A nanobody against DGCR6, mutant by mutant

The target was protein DGCR6 from Chelicerata, possibly a single domain of it: MNNYLTHTGPLSRAGTSASSVGLSNVLPDDLAKKERLQQRHYALFSELQQMAKDVPLNCQQRLPYELLSSLANSLLDGTVFDIVRGLKDIQMMEEQGLMETRRNVVKSQADTKIELMRRQKEQKEALLSSGAQNVDFINMAQDREFKALDQMHKEELVRVDMKIITQLDQLVSEQQVVLEKAGVPGFFVTNSPMEISIQMQLLKFIARLADSALFTSPL

The starting nanobody (VHH) was: EVQLVESGGGVVQPGRSLRLSCAASGFPLSAYVMSWVRQAPGKGLEWIGDIRRRGSTKYNPSLKSLVTISRDDSTNTLYLQMNSLRAEDTAIYYCAKSTLPGFEYFDLWGKGTLVTVSS

The site was almost entirely helical. It combined nonpolar target residues, including V84, L87, M99, I165, L168, V172, M200 and L203, with the acids E95, D161 and D169 and the bases K88, R102 and K204. Every effect on binding described here came from calculations on computed structures, and nothing was measured.

Residues are numbered sequentially along each chain, without an antibody numbering scheme. Mutations were always in the nanobody, and each mutant was compared with its parent, the best design up to that point.

1. The first mutant combined P28->S in CDR1 with G102->A and Y105->F in CDR3. P28 had rested against target R102, D161 and I164, G102 had shared a backbone hydrogen bond with target K204, and Y105 had touched target K88 and M92. The mutant was predicted to bind more weakly. It could not be placed reliably, and no single mutation could be blamed.

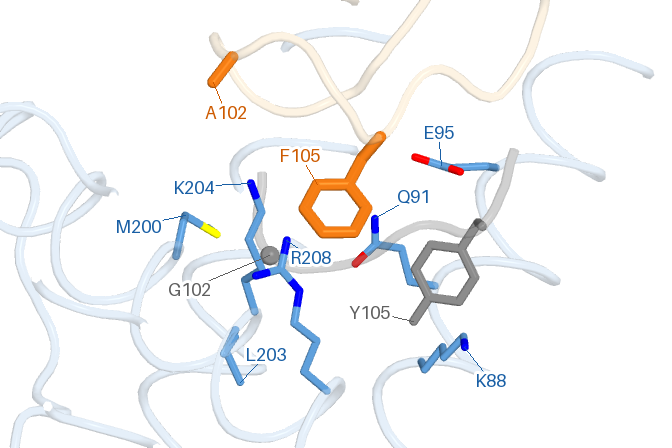
Y105->F and G102->A overlaid on the parent's pose near target K88 and K204, with old side chains gray, new ones orange and target residues blue. Here and below, any dashes link polar atoms that lie close in one sampled model; the text goes by what most predictions agree on, which may be fewer bonds.

2. P28->D changed only the proline beside target R102, D161 and I164. This was computed to be unfavorable. No dependable pose emerged, but an acid so close to target D161 may have been repelled.

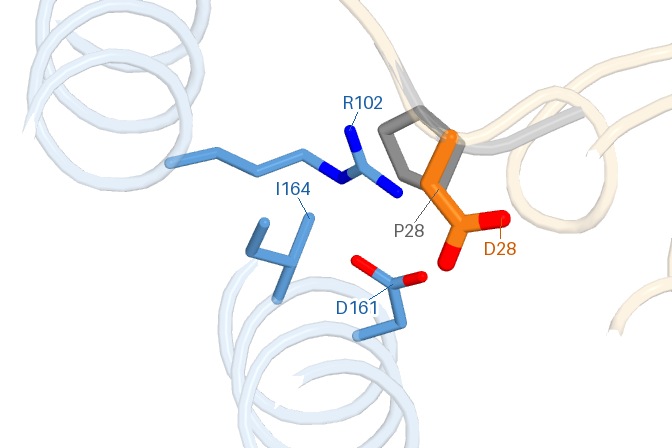
P28->D overlaid on the parent's pose, with target R102, D161 and I164.

3. Y105->D put an acid in place of the ring lying against target K88 and M92. The modelled interface improved greatly, and this mutant became the parent. D105 formed salt bridges with target K204 and R208, while nanobody Y32 and the L100 backbone gained hydrogen bonds to target E95 and Q91, respectively. Matching an acid to two basic residues probably drove the gain.

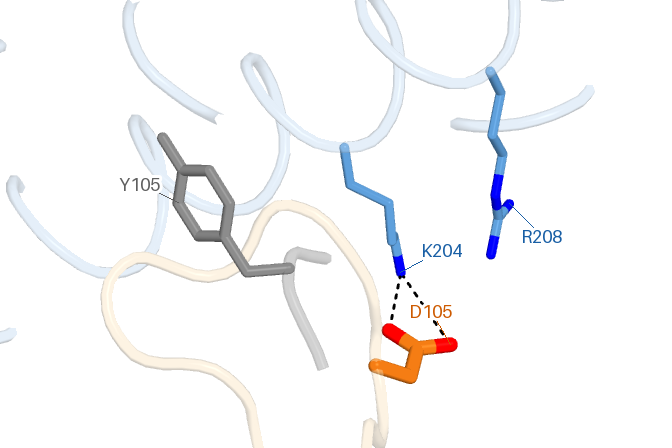
Y105->D with target K204 and R208, the old binder overlaid on the new pose.

4. S30->I enlarged a CDR1 serine that had only grazed target I165. The mutation was predicted to impair binding. I30 met target D161, but nanobody F27 lost its contact with target M99, and L100 its hydrogen bond to target Q91. Accommodating the branched side chain may have shifted this parent's fit.

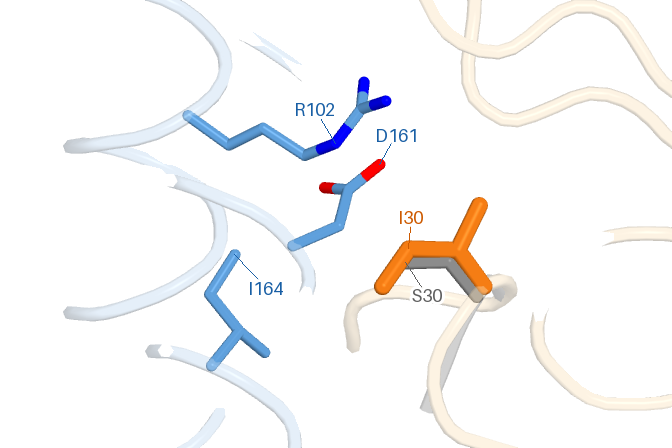
S30->I with target R102, D161 and I164, the old binder overlaid on the new pose.

5. S30->F, R53->M and F103->S altered all three CDRs. S30 had lain near target I165, R53 had formed a salt bridge with target D169, and F103 had nestled among target V84, L87, K88, Q91 and L203. By the model, this mutant was far less likely to bind. Its placement was uncertain, but losing both a charge pair and a well-packed ring was a plausible cause.

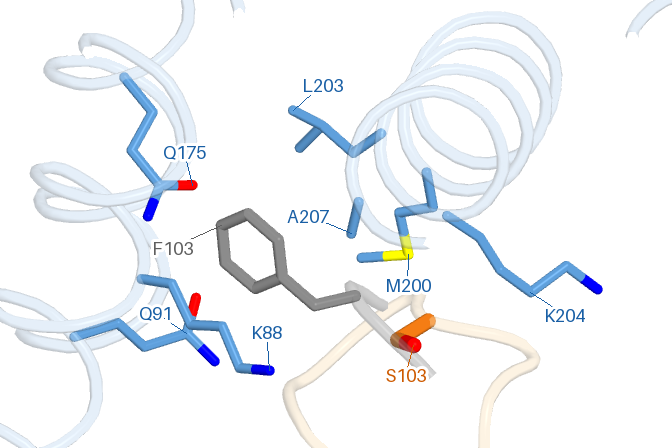
F103->S overlaid on the parent's pose near target K88, Q91 and L203.

6. P101->G removed a CDR3 proline that had touched target Q91, Q175 and M200. The mutant was predicted to bind more tightly and was carried forward. Glycine itself made little contact, but nanobody L100 gained packing against target Q91 and V172, and Y32 against target E95. A freer backbone may have let these residues settle closer.

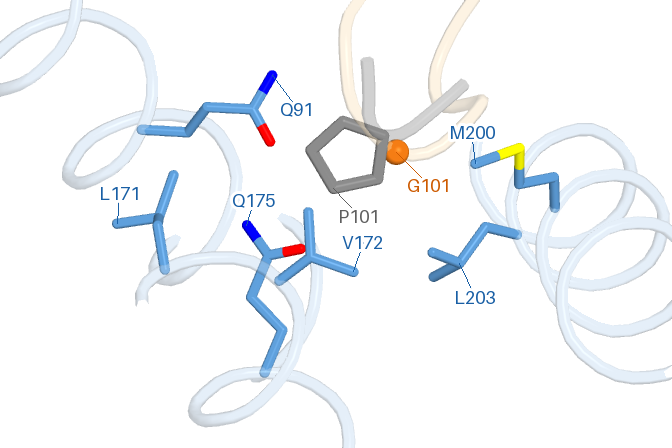
P101->G among target Q91, V172, Q175, M200 and L203.

7. Y32->K, F103->L and E104->A came together. Y32 had hydrogen-bonded to target E95 and touched M99, F103 had covered the patch around target L87, and E104 had paired with target K88. The modelled interface deteriorated sharply. There was no trustworthy pose, and the cost could have come from any of the three.

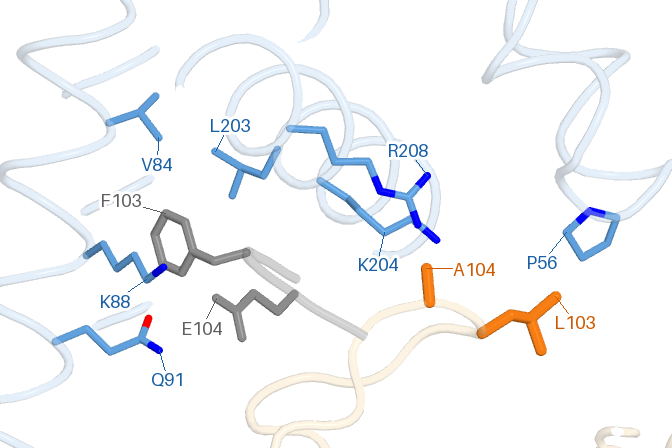
F103->L and E104->A overlaid on the parent's pose near target V84, K88 and L203.

8. S30->I was tried again, now with G101 present and the serine still brushing target I165. Predicted binding was essentially unchanged, so the parent stayed. I30 lay against target I165 without the earlier losses, suggesting that its effect depended on the surrounding loops. An added contact did not guarantee a benefit.

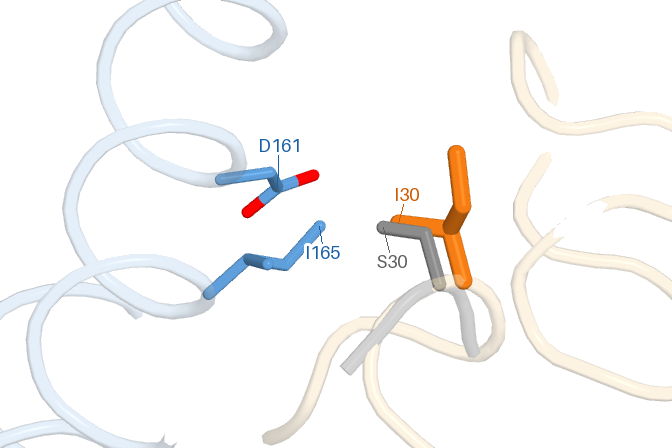
S30->I beside target D161 and I165.

9. G101->D, F103->Y and E104->D changed the glycine near target M200, the ring on the target's L87 patch and the acid paired with target K88. The combination was computed to be roughly neutral and was not kept. Y103 hydrogen-bonded to target S197 and D104 paired with target K204, while D105 lost its bridge to target R208. New interactions apparently offset those surrendered.

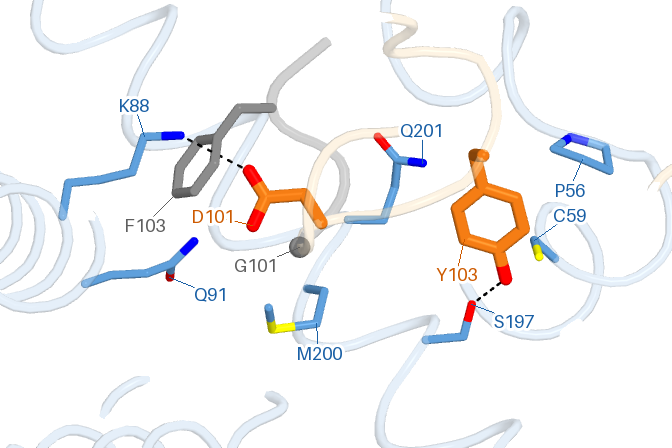
F103->Y and G101->D near target K88, S197 and M200, the old binder overlaid on the new pose.

10. G26->D, F27->D and P28->W rewrote part of CDR1. G26 had skimmed target M99 and R103, F27 had leaned on M99, and P28 had touched M99, R102 and D161. Much weaker binding was predicted. The mutant had no reliable placement, though trading a ring for a charge beside methionine may have contributed.

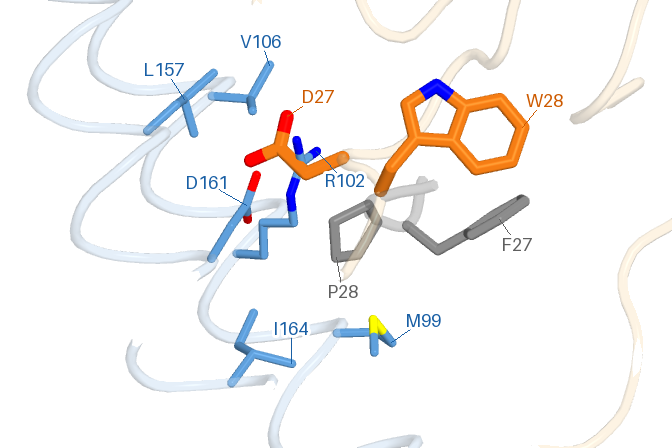
P28->W and F27->D overlaid on the parent's pose near target M99, R102 and D161.

11. G26->Q, P28->Y and G101->Y enlarged three residues. P28 had touched target M99, R102 and D161, whereas G26 had scarcely reached target M99 and R103, and G101 target Q91, M200 and L203. The modelled interface improved, making this the parent. Q26 met target R103, and Y28 lay against target D161 and I165. Y101 fitted among target V172, Q175, Q176, I196, M200 and L203 and hydrogen-bonded to Q199, while nanobody K97 gained a salt bridge to target E95. Tyrosine probably suited that partly polar pocket, although this mutant alone could not apportion the credit.

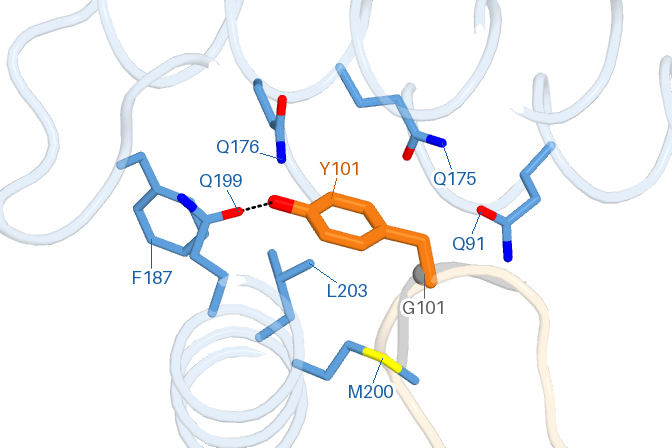
G101->Y among target Q175, Q176, F187, Q199, M200 and L203.

12. Y28->E replaced the ring on target D161 and I165 with an acid. The change was computed to be strongly unfavorable. E28 formed a salt bridge with target R102 but also sat close to D161. Repulsion and lost packing likely outweighed the bridge, consistent with the earlier aspartate here.

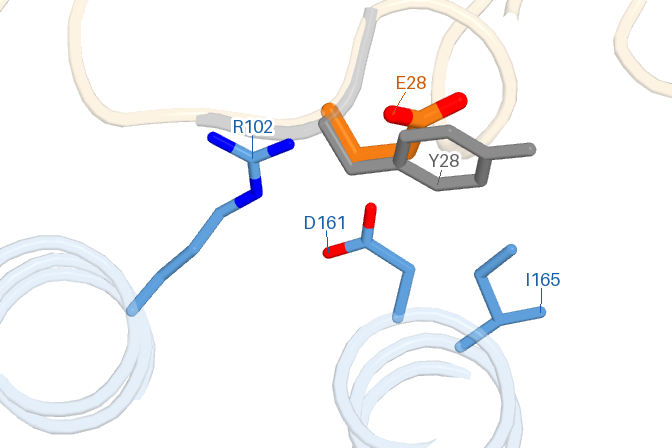
Y28->E with target R102, D161 and I165.

13. Y28->S, Y32->F and R53->Y removed the ring on target D161 and I165, the hydroxyl near target E95 and the charge paired with target D169. Together they were predicted to impair binding severely. No credible pose resulted; the loss of polar partners for two target acids was one possible explanation.

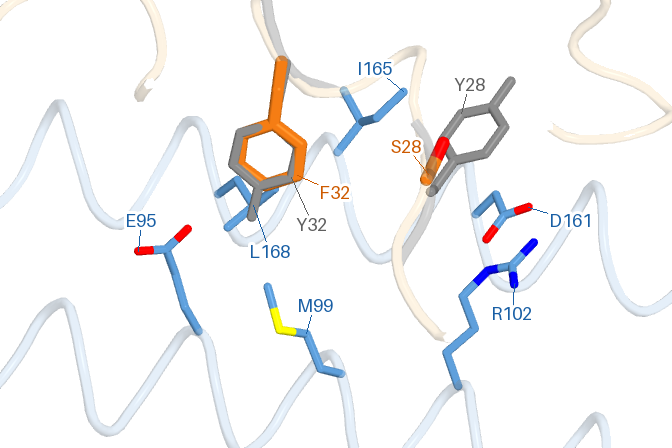
Y32->F and Y28->S overlaid on the parent's pose near target E95, D161, I165 and L168.

14. F27->E, L100->Y and D105->N followed. F27 had contacted target M99, L100 had sat among target Q91, E95, L168, L171 and V172, and D105 had paired with target K204. The model made this mutant much less likely to bind. Its contacts were uncertain, but asparagine could not keep the salt bridge, and tyrosine may have crowded the leucine's space.

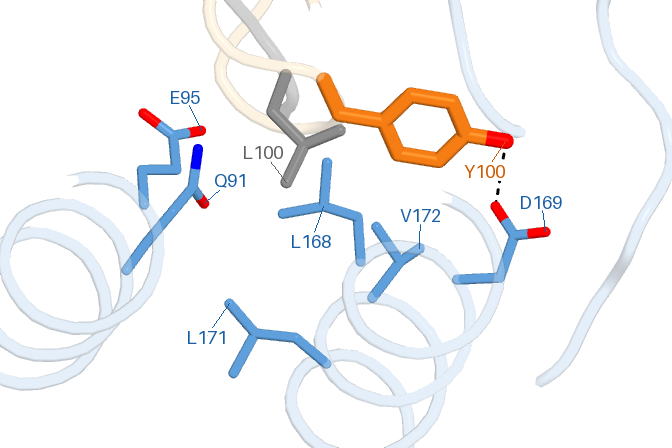
L100->Y among target Q91, E95, L168, L171 and V172.

15. Y101->N shortened the side chain that had reached target V172, I196, Q199 and M200. The modelled interface deteriorated markedly. N101 hydrogen-bonded to target Q91 and Q175 but retained packing only against L203, and nanobody K97 lost its bridge to target E95. This single mutation showed that Y101 mattered in the model, probably because it filled the pocket.

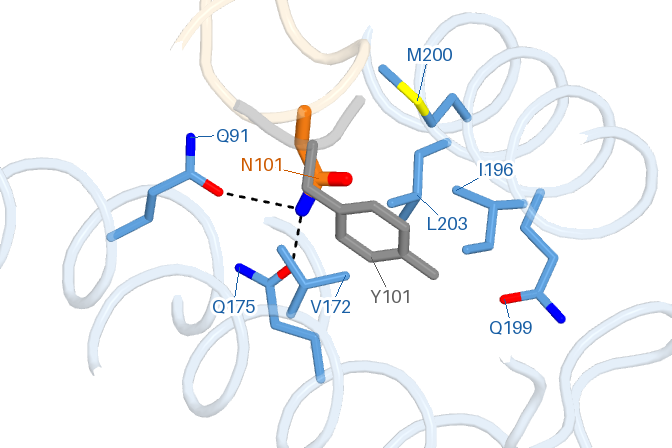
Y101->N with target Q91, Q175, Q199 and L203.

16. Y28->N, L100->V and Y101->W changed the residues lying against target I165, against target L168 and L171, and in the pocket by target Q199, respectively. The mutant was predicted to bind far more weakly. N28 hydrogen-bonded to target D161 but left I165, V100 no longer reached target L168, L171 or V172, and W101 packed against only target V172 and M200. Thinner packing seemed to outweigh several new hydrogen bonds.

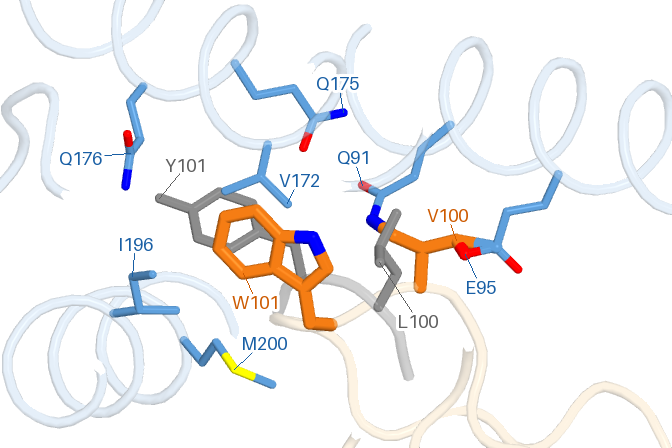
Y101->W and L100->V near target Q91, E95, V172 and M200.

17. G102->I added a branched side chain where glycine had lightly touched target M200 and L203. It was predicted to impair binding greatly. I102 contacted target L87, K88 and Q175, with a backbone hydrogen bond to Q91, while nanobody F103 lost target L87 and gained A207. The contacts did not readily explain so large an effect; the loop may have needed glycine's flexibility.

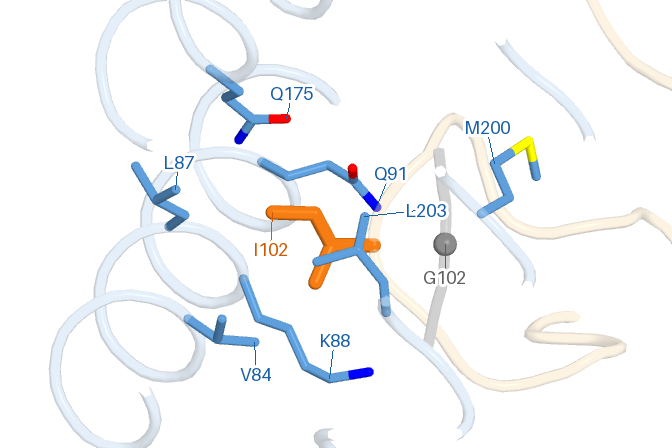
G102->I among target L87, K88, Q91, Q175 and L203.

18. Q26->G and Y28->P restored two starting residues, alongside F103->W. Q26 had touched target R103, Y28 target D161 and I165, and F103 target V84, L87, K88 and L203. The modelled interface was about as good as before, and the parent was retained. W103 kept the phenylalanine's contacts and added target A207, while P28 returned to target M99, R102 and D161. Either the changes were individually mild or their effects cancelled.

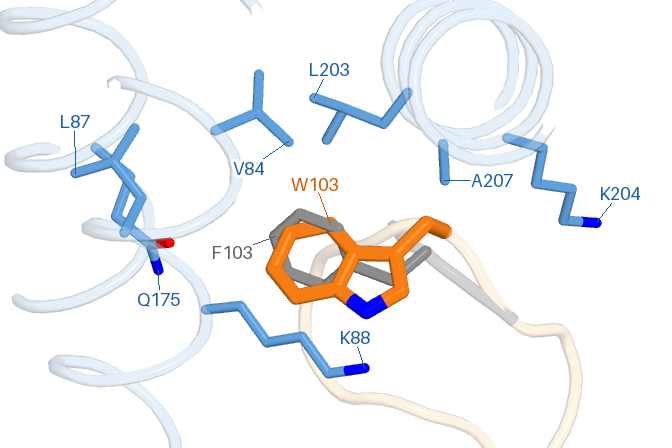
F103->W with target V84, L87, K88, L203 and A207.

The best design overall was mutant 11, which differed from the start by G26->Q, P28->Y, P101->Y and Y105->D. It had a confidently modelled interface and was predicted to bind far more tightly than the starting nanobody.

Its sequence was: EVQLVESGGGVVQPGRSLRLSCAASQFYLSAYVMSWVRQAPGKGLEWIGDIRRRGSTKYNPSLKSLVTISRDDSTNTLYLQMNSLRAEDTAIYYCAKSTLYGFEDFDLWGKGTLVTVSS

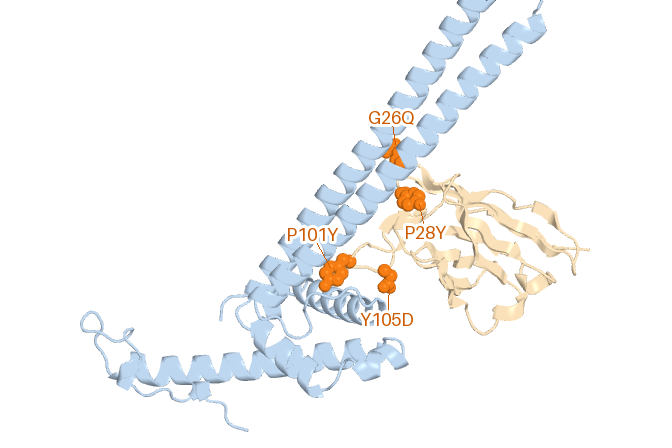
The whole final complex, with the target pale blue, the binder pale orange and side chains that differ from the start as orange spheres.

The predictions favored an interface carried mainly by CDR3. The clearest preferences were aspartate at nanobody position 105, facing target K204, and tyrosine at 101, filling the pocket around target V172, Q199 and M200. Glycine was much preferred to isoleucine at 102. Combined mutations suggested, less directly, keeping leucine at 100 against target L168 and L171, and an aromatic ring at 103.

Outside CDR3, the predictions favored tyrosine or proline at nanobody position 28. The better designs also retained F27 on target M99, Y32 on target E95 and R53 on target D169, although none was tested alone. By the model, the things to avoid were an acid at 28 beside target D161, branched bulk at 102, and trading the packed ring at 101 for a small amide, even one that made more hydrogen bonds.